Scientist: The target is translation initiation factor IF2/IF5 from Parvarchaeum, or possibly one domain of it: MEYDELVSNILKEKKENKADRFDPPEVDVQQVGQRTVVLLDKLSKYINRPVNHISKYLMHELTAPGQIDESGRVTLGGKFSRKLVNDKIKQYLKEFVICKQCSSPDTQMDKIDKNYFVKCLGCGAEYPVGRIK

The starting binder is a 70-residue minibinder: GEEEDEETEEDREFLEDVKNYIKQQLADDDDDDDDDAELIKLYMKNPDKWAAGFSAATKQKILDFLKSLL

Backbone model:
């Protein structure tokens, strides 16, 4: 058994008591020909946000048409660096995940009609978030 | 010569996947059509930002497809 695996399990058990230790995984980015493939599955599960919402944000911010397959892999037209994509992901987190009132990352998002709302599980704030664009 | 970028099989597959995705998004009951229309307009206004990865033929096919949706 590896020490790294044991330490990781201990840190997971302390996660709720360390809410200010928000460390979402970087998304994997692979250049495939003249396309960029972004794997959003891990991030989506970590921040509790739909892959489609994250994908539309990337397509908008990079001005790149794309598509999502059944596994949550996003393929974008054009070549975009890992750094650029993850910088856009950081912007997504600030806009749609981090509570604007208390800065807690422990939030959820609901869509009501055409509008998205964020509810903070830390402080109870509920507020609309902008549409993608 | 005539050095137009030729459409590759990869370009054709990506084009079809993108067309199917956009059609599915527009047909979705969840009422995001206004957001989708604005994104389509953004792609049409800024082809140089996304087209570098496509052949000229594929770029034009995407633009023609987007125009048909508006």
């Amino acid at each position: 058994m590896e020490y790294d695996e044991l330490v990781s399990n201990i840190l997971k058990e302390k996660k709720e008591n360390k809410a200010d230790r928000f460390d979402p995984p970087e998304v994997d980015v692979q250049q495939v020909g003249q396309r960029t493939v972004v794997l959003l599955d891990k991030l989506s599960k970590y921040i509790n946000r739909p892959v489609n919402h994250i994908s539309k944000y990337l397509m908008h911010e990079l001005t790149a048409p794309g598509q999502i397959d059944e596994s949550g892999r996003v393929t974008l037209g054009g070549k975009f660096s890992r750094k650029l994509v993850n910088d856009k992901i950081k912007q997504y987190l600030k806009e749609f995940v981090i509570c604007k009132q208390c800065s807690s990352p422990d939030t959820q998002m609901d869509k009501i009609d055409k509008n998205y709302f964020v509810k903070c599980l830390g402080c109870g704030a509920e507020y609309p978030v902008g549409r993608i664009k | 010569g005539e050095e137009e970028d030729e459409e590759t099989e990869e370009d054709r597959e990506f084009l079809e996947d993108v067309k199917n995705y956009i059609k599915q998004q527009l047909a979705d009951d969840d009422d995001d059509d206004d957001d989708d229309a604005e994104l389509i307009k953004l792609y049409m206004k800024n082809p140089d930002k996304w087209a570098a990865g496509f052949s000229a033929a594929t770029k034009q096919k995407i633009l023609d497809f987007l125009k048909s949706l508006l």

What does the site look like?

Colleague: The target offers a helix bearing N52, K56 and M59, a loop from T63 to P65, and strands carrying R35, G66 to I68 and T75 to G77. Basic residues, including K114 and R131, lie alongside. The binder meets this surface with two helices and the loops following them. All structures and outcomes here are computed predictions and may not reflect real binding.

Scientist: Each round mutates the best binder so far, the reference. How would you classify F14->M, D35->S and L39->F together: enhancing, neutral or detrimental?

Colleague: Strongly detrimental, as predicted. In the reference, helix 1 lays F14 against the target's R35, G66 and T75 to G77. On helix 2, D35 forms a salt bridge with target R131, and L39 rests on target H60. The variant loses a ring and a charge and adds bulk, any of which might explain why it has no reliable pose.

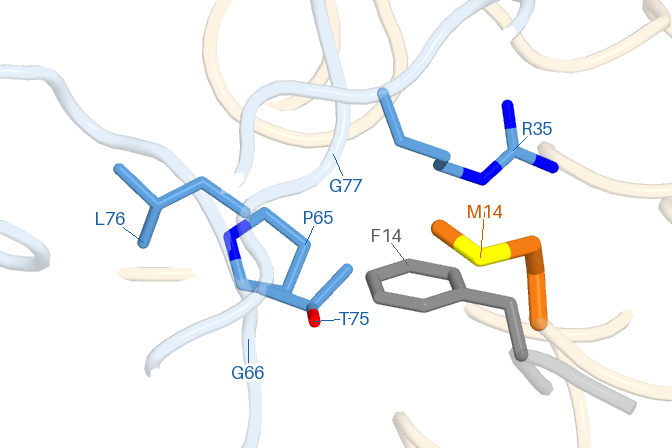
Binder F14->M overlaid near R35, G66 and G77, with the old side chain gray, the new one orange and target residues blue. Dashes in these pictures mark polar contacts in a single prediction; the discussion ignores those that don't recur across predictions.

Scientist: What would you expect from D11->T?

Colleague: Weaker binding, probably. D11, on helix 1, only grazes the target's R35, yet the variant's placement becomes uncertain. Lost charge attraction or threonine's poor helix preference could contribute, but the contacts say little.

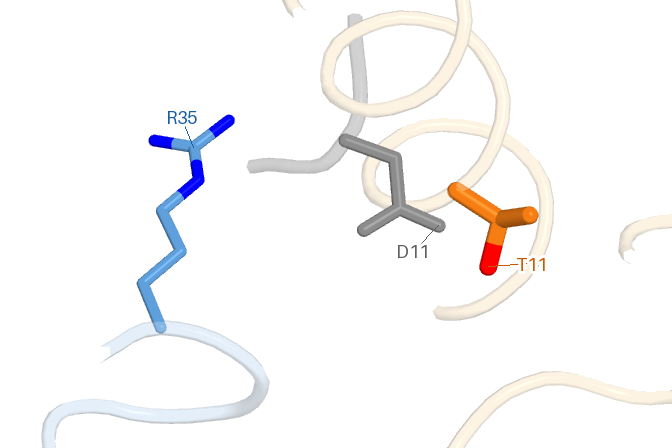
Binder D11->T beside target R35.

Scientist: Does D17->E improve or worsen binding?

Colleague: Neither; the prediction looks neutral. Both acids lean from helix 1 onto the target's Q67, so there seems to be room for an extra methylene but no reward for it. The reference stays.

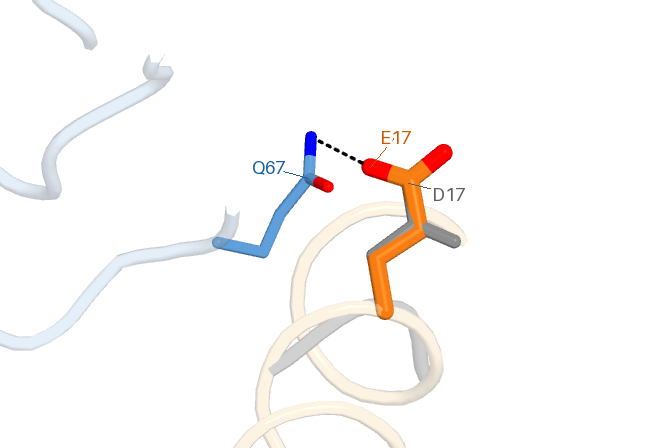
Binder D17->E beside target Q67.

Scientist: How do you classify F14->W, V18->I and D36->E?

Colleague: Detrimental in the model, with no dependable pose. F14 and its helix 1 neighbor V18 both touch the target's G66, where larger side chains may crowd the backbone. On helix 2, glutamate keeps the charge but changes the reach of D36, which pairs with target K56. Their effects can't be separated.

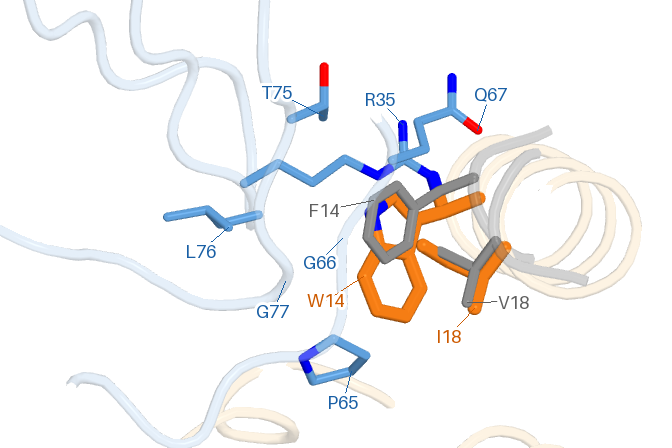
Binder F14->W and V18->I near target R35, G66 and Q67.

Scientist: What should I expect with Y21->L?

Colleague: Much weaker binding is likely. Y21, on helix 1, hydrogen-bonds to the target's N52 and lies against M59, Q67 and I68. Leucine lacks both the hydroxyl and the broad, flat ring, and the binder no longer docks convincingly.

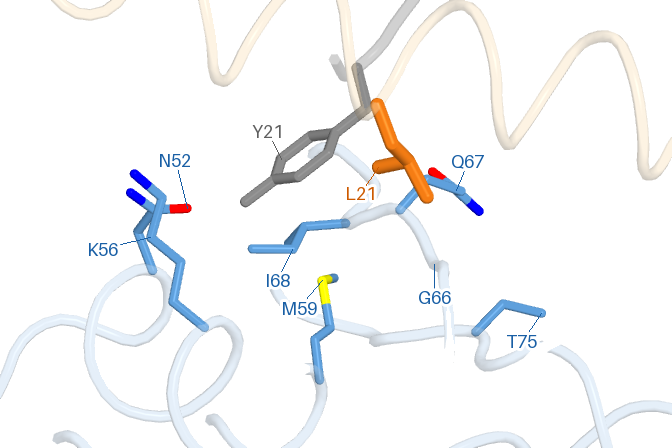
Binder Y21->L overlaid near target N52, M59, Q67 and I68.

Scientist: Do F14->Q, L42->Q and Y43->G help or hurt?

Colleague: They hurt predicted binding badly, leaving the pose unresolved. On helix 2, L42 covers the target's H60 and T63, while Y43 spans T63 to P65 and hydrogen-bonds to A64's backbone. With F14 changed too, much of the nonpolar surface goes, and glycine may loosen the helix.

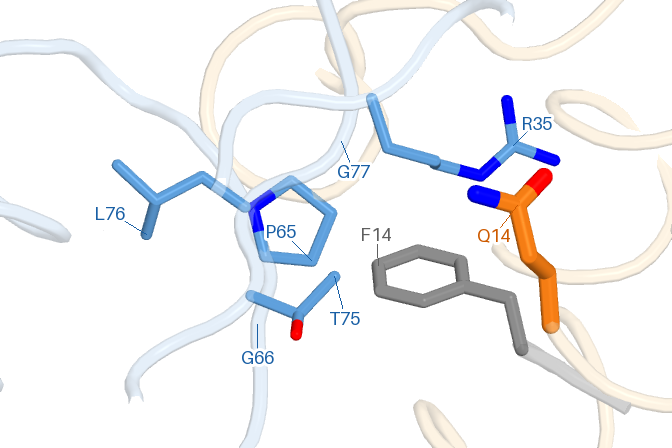
Binder F14->Q overlaid near target R35, G66 and G77.

Scientist: Are F14->W, Y21->D and W50->F enhancing, neutral or detrimental?

Colleague: Severely detrimental by prediction, and no clear pose emerges. W50, in the loop after helix 2, shares the target's T63 to P65 patch with Y43. Shrinking that ring, enlarging F14 and putting a short acid in place of Y21 could each spoil the fit.

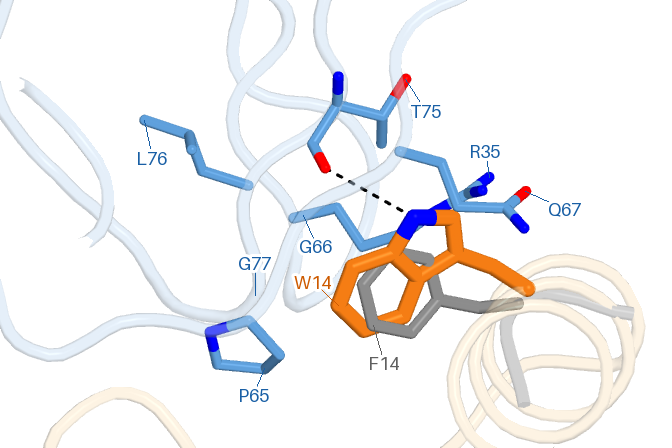
Binder F14->W near target R35, G66 and T75.

Scientist: What would E10->K, V18->I and Y43->F do?

Colleague: Expect far weaker binding, with uncertain docking. E10, on helix 1, skims the target's G33 and R35, and lysine might repel that arginine. Isoleucine adds bulk by target G66, and phenylalanine cannot make Y43's hydrogen bond. None is tested alone here.

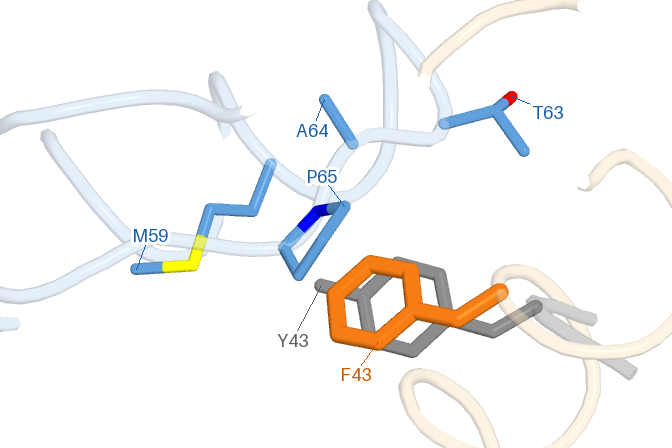
Binder Y43->F beside target T63, A64 and P65.

Scientist: Is Y43->S by itself better or worse?

Colleague: Far worse, the model suggests, with no settled pose. Serine retains a hydroxyl but is probably too short to reach the backbone of the target's A64, and it has no ring to cover T63 and P65.

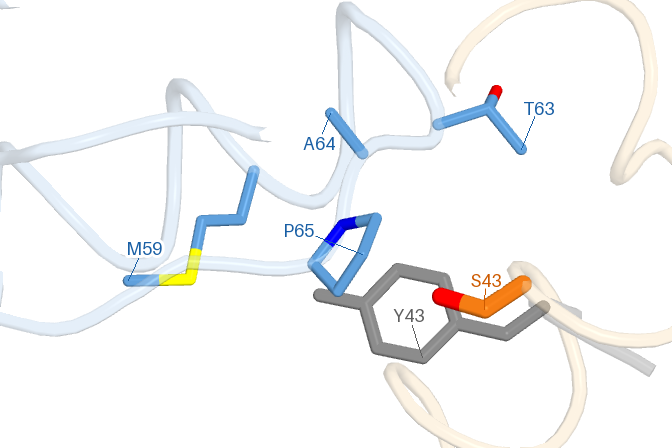
Binder Y43->S beside target M59 and T63 to P65.

Scientist: How would you class D30->Y?

Colleague: As strongly detrimental to predicted affinity. D30 sits in the acidic loop between the helices and only brushes the target's K111 and D113. An acid may suit the nearby lysine, but such faint contacts don't explain losing a credible pose.

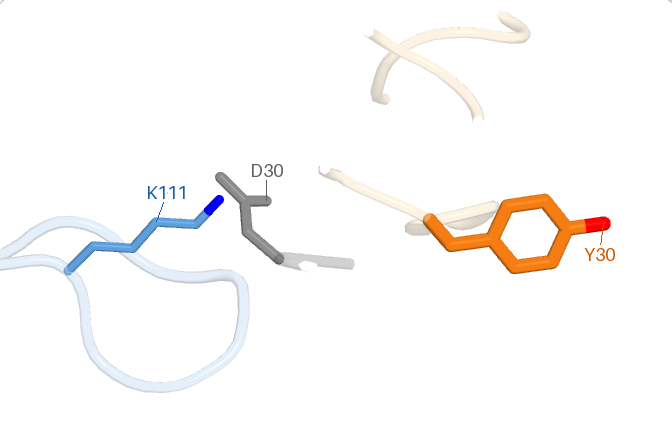
Binder D30->Y overlaid beside target K111.

Scientist: What do you anticipate for Y21->F?

Colleague: Expect roughly unchanged binding. The ring keeps the target's Q67 and gains G66, giving up M59, I68 and the hydrogen bond to N52. Binder D17 gains a salt bridge with target R35, V18 moves from target G66 to P65, and F14 leaves target G66 and T75. Given the leucine result, the ring seems to matter more than the hydroxyl. The reference keeps tyrosine.

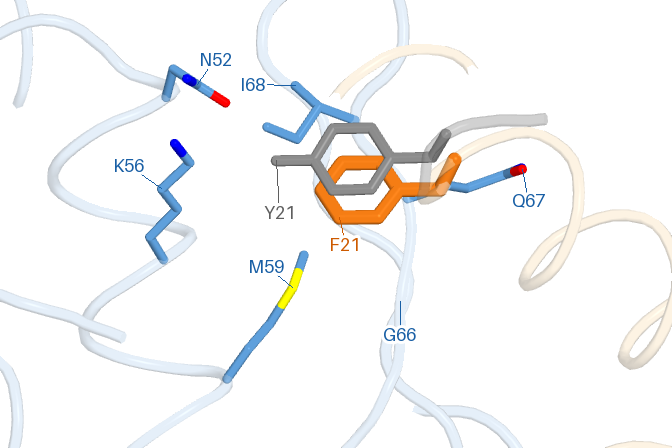
Binder Y21->F near target N52, M59, G66 and Q67.

Scientist: Do E10->M, D36->L and F54->L improve things or worsen them?

Colleague: They worsen predicted binding and leave the pose in doubt. Acids disappear from near the target's R35 and K56, the latter a salt bridge partner. F54, in the loop after helix 2, loses the ring that lies on target R35 and G77. The cause could be any of these.

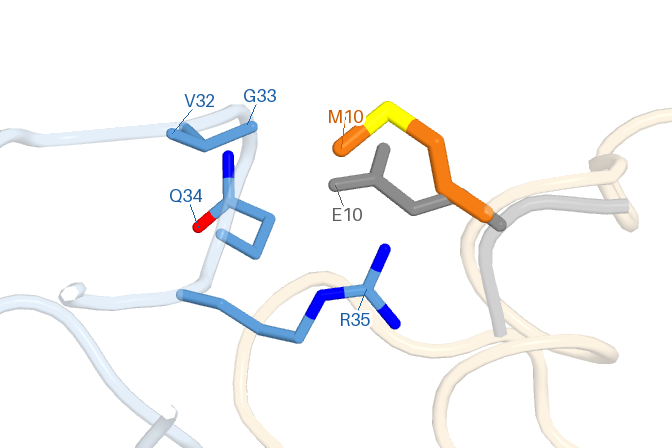
Binder E10->M beside target V32 to R35.

Scientist: Which category does F14->R fall into?

Colleague: Detrimental, by the prediction. Arginine puts a flexible cation where a flat ring lies across the target's strands. Repulsion from target R35 and poorer packing are plausible reasons that no firm pose appears.

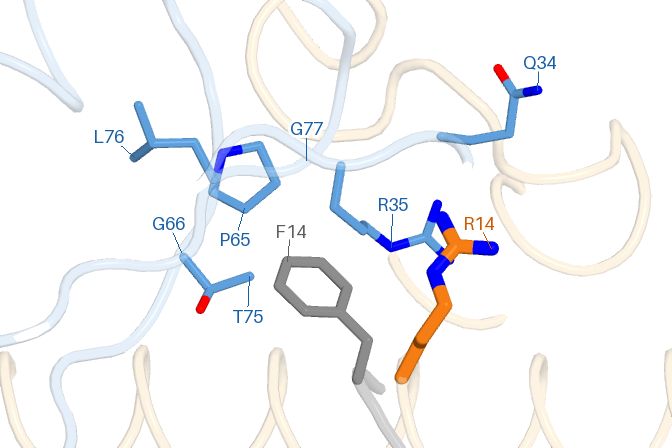
Binder F14->R overlaid near target Q34, R35 and G77.

Scientist: What would you expect from F14->L, D31->E and Y43->F?

Colleague: Much weaker binding, probably, without a trustworthy pose. Leucine offers less flat surface than F14, and glutamate lengthens a loop residue that touches the target's K114. Y43 loses its hydroxyl, again alongside other mutations, so that group's own worth remains unclear.

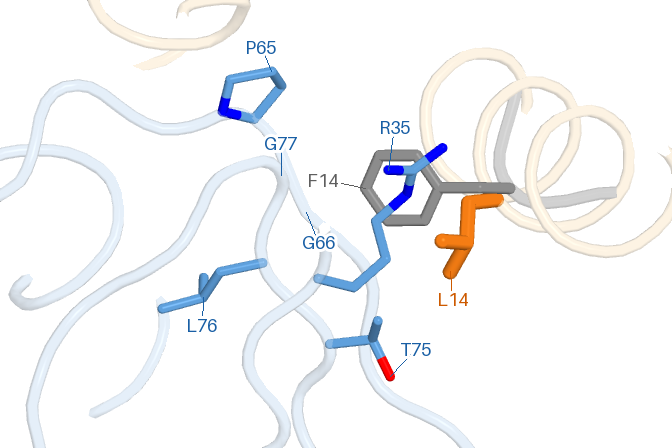
Binder F14->L overlaid near target R35, G66 and T75.

Scientist: Can you tell me whether D11->E, D17->H and Y43->K help?

Colleague: They greatly worsen modelled binding, and docking is unreliable. Lysine would poorly mimic Y43's ring on the target's T63 to P65 loop, which fits the serine result. The longer acid near target R35 and the histidine by target Q67 may also contribute.

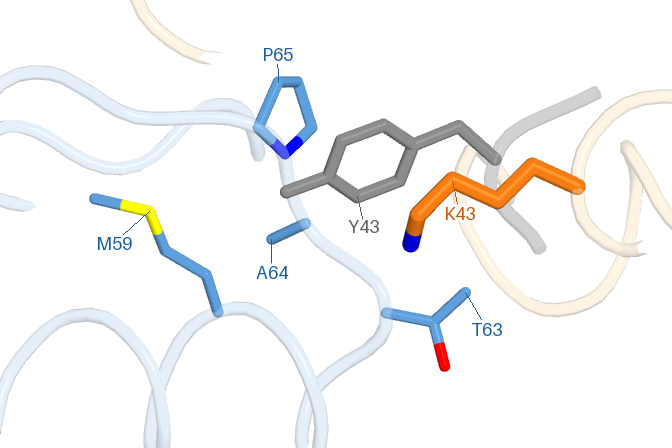
Binder Y43->K beside target T63, A64 and P65.

Scientist: What is your classification for D11->W, D17->N and G53->D?

Colleague: Predicted detrimental, with no secure placement. Helix 1 loses acids near the target's R35 and Q67 and gains a bulky ring. G53, a loop residue just touching target Q34, acquires a side chain that could restrict its backbone.

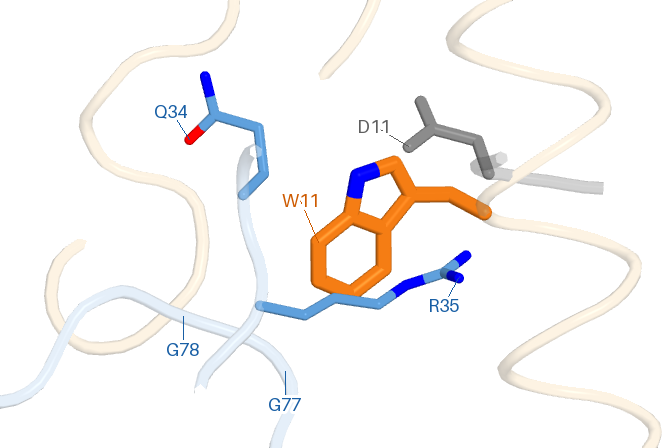
Binder D11->W near target Q34, R35, G77 and G78.

Scientist: And what should follow from D11->Y, D17->T and G53->E?

Colleague: Expect much weaker binding, again with an undefined pose. The same acids and glycine are lost, and branched threonine may strain helix 1 beside the target's Q67. The contacts don't show why this set fares worse than the previous one.

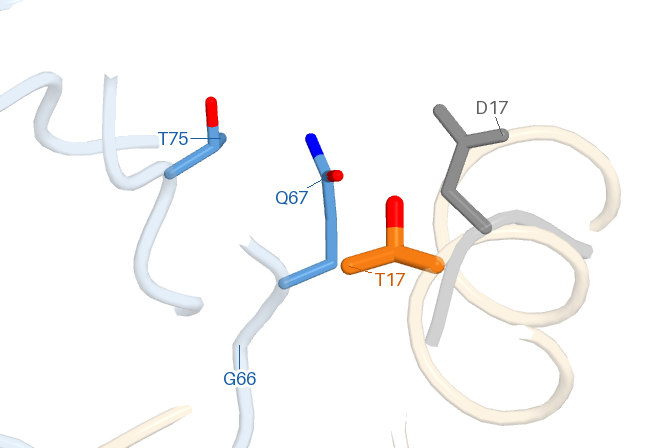
Binder D17->T overlaid near target G66, Q67 and T75.

Scientist: Does F54->M improve or worsen binding?

Colleague: It greatly improves predicted binding and becomes the reference. F54 lies on the target's R35 and G77, whereas M54 settles against Q34 as the pose shifts. Binder F14 also gains target Q34, letting go of R35, G66 and T75. Binder D17 forms a salt bridge with target R35, and V18 meets target P65. A flexible, unbranched side chain may permit this reseating. Leucine here appears only with other mutations, so it offers no clean comparison.

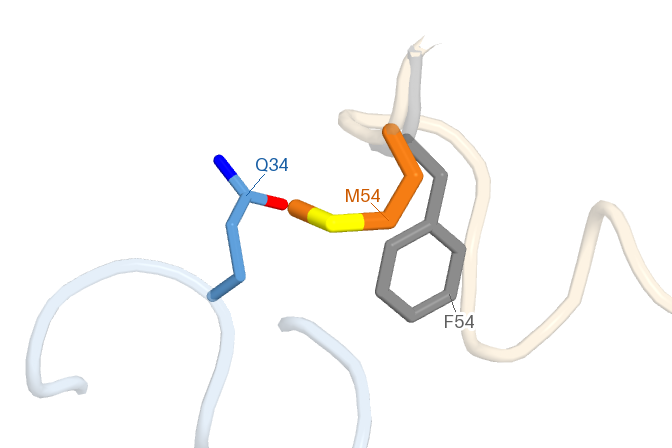
Binder F54->M overlaid beside target Q34.

Scientist: On that reference, how do you classify E13->Q, D31->M and L39->M?

Colleague: Enhancing, according to the model, so all three are kept. Position 13, on helix 1, grazes the target's R35 before and after. D31, which in the shifted pose forms salt bridges with target K56 and K133, becomes a methionine that simply rests on K133. L39 touches that lysine too, while M39 has no steady partner.

Elsewhere, binder F14 regains target R35, Q24 hydrogen-bonds to the backbone of target I68, and D28 reaches target K56, though V18 leaves target P65. These gains may outweigh the lost salt bridges, but no single mutation can take the credit.

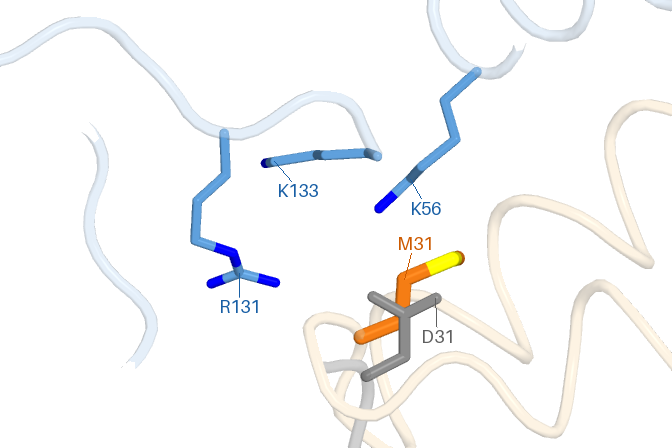
Binder D31->M near target K56, R131 and K133.

Scientist: Which design comes out best overall?

Colleague: The one combining E13->Q, D31->M, L39->M and F54->M. It has a confidently modelled interface and far better predicted binding than the start: GEEEDEETEEDRQFLEDVKNYIKQQLADDDMDDDDDAEMIKLYMKNPDKWAAGMSAATKQKILDFLKSLL

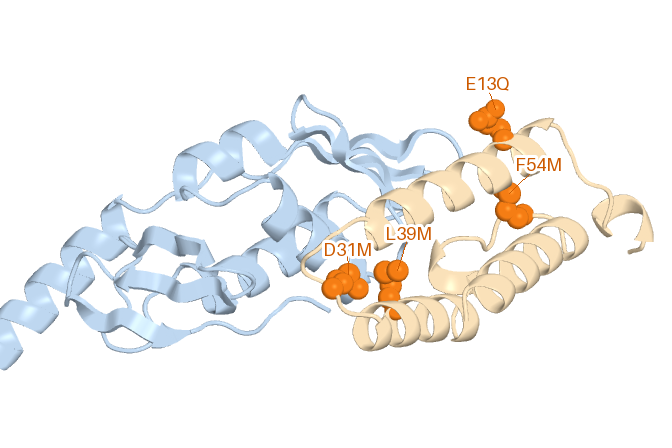
The final complex, with the target pale blue, the binder pale orange and side chains that differ from the start as orange spheres.

Scientist: So what does this target want from a binder?

Colleague: The predictions favor aromatic rings over its strands and its T63 to P65 loop. Binder F14 covers target Q34, R35 and G77. Position 21, over target P65 to Q67, takes tyrosine, though phenylalanine does about as well in the starting design. Binder Y43 and W50 cover the loop, with Y43 bonding to the backbone of target A64. At position 54, methionine beside target Q34 gives the clearest gain.

Around that core, the predictions favor acids facing the target's basic residues: binder D17 with R35, D28 with K56, D30 with K111 and D35 with R131. Binder Q24 and Q25 add hydrogen bonds to the target's backbone. Not every salt bridge seems necessary, since the best design does without those of D31.

The model argues against arginine at 14, leucine at 21, serine at 43, threonine at 11 and tyrosine at 30, each unfavorable alone. The last two show that even a residue making little contact can be costly to replace.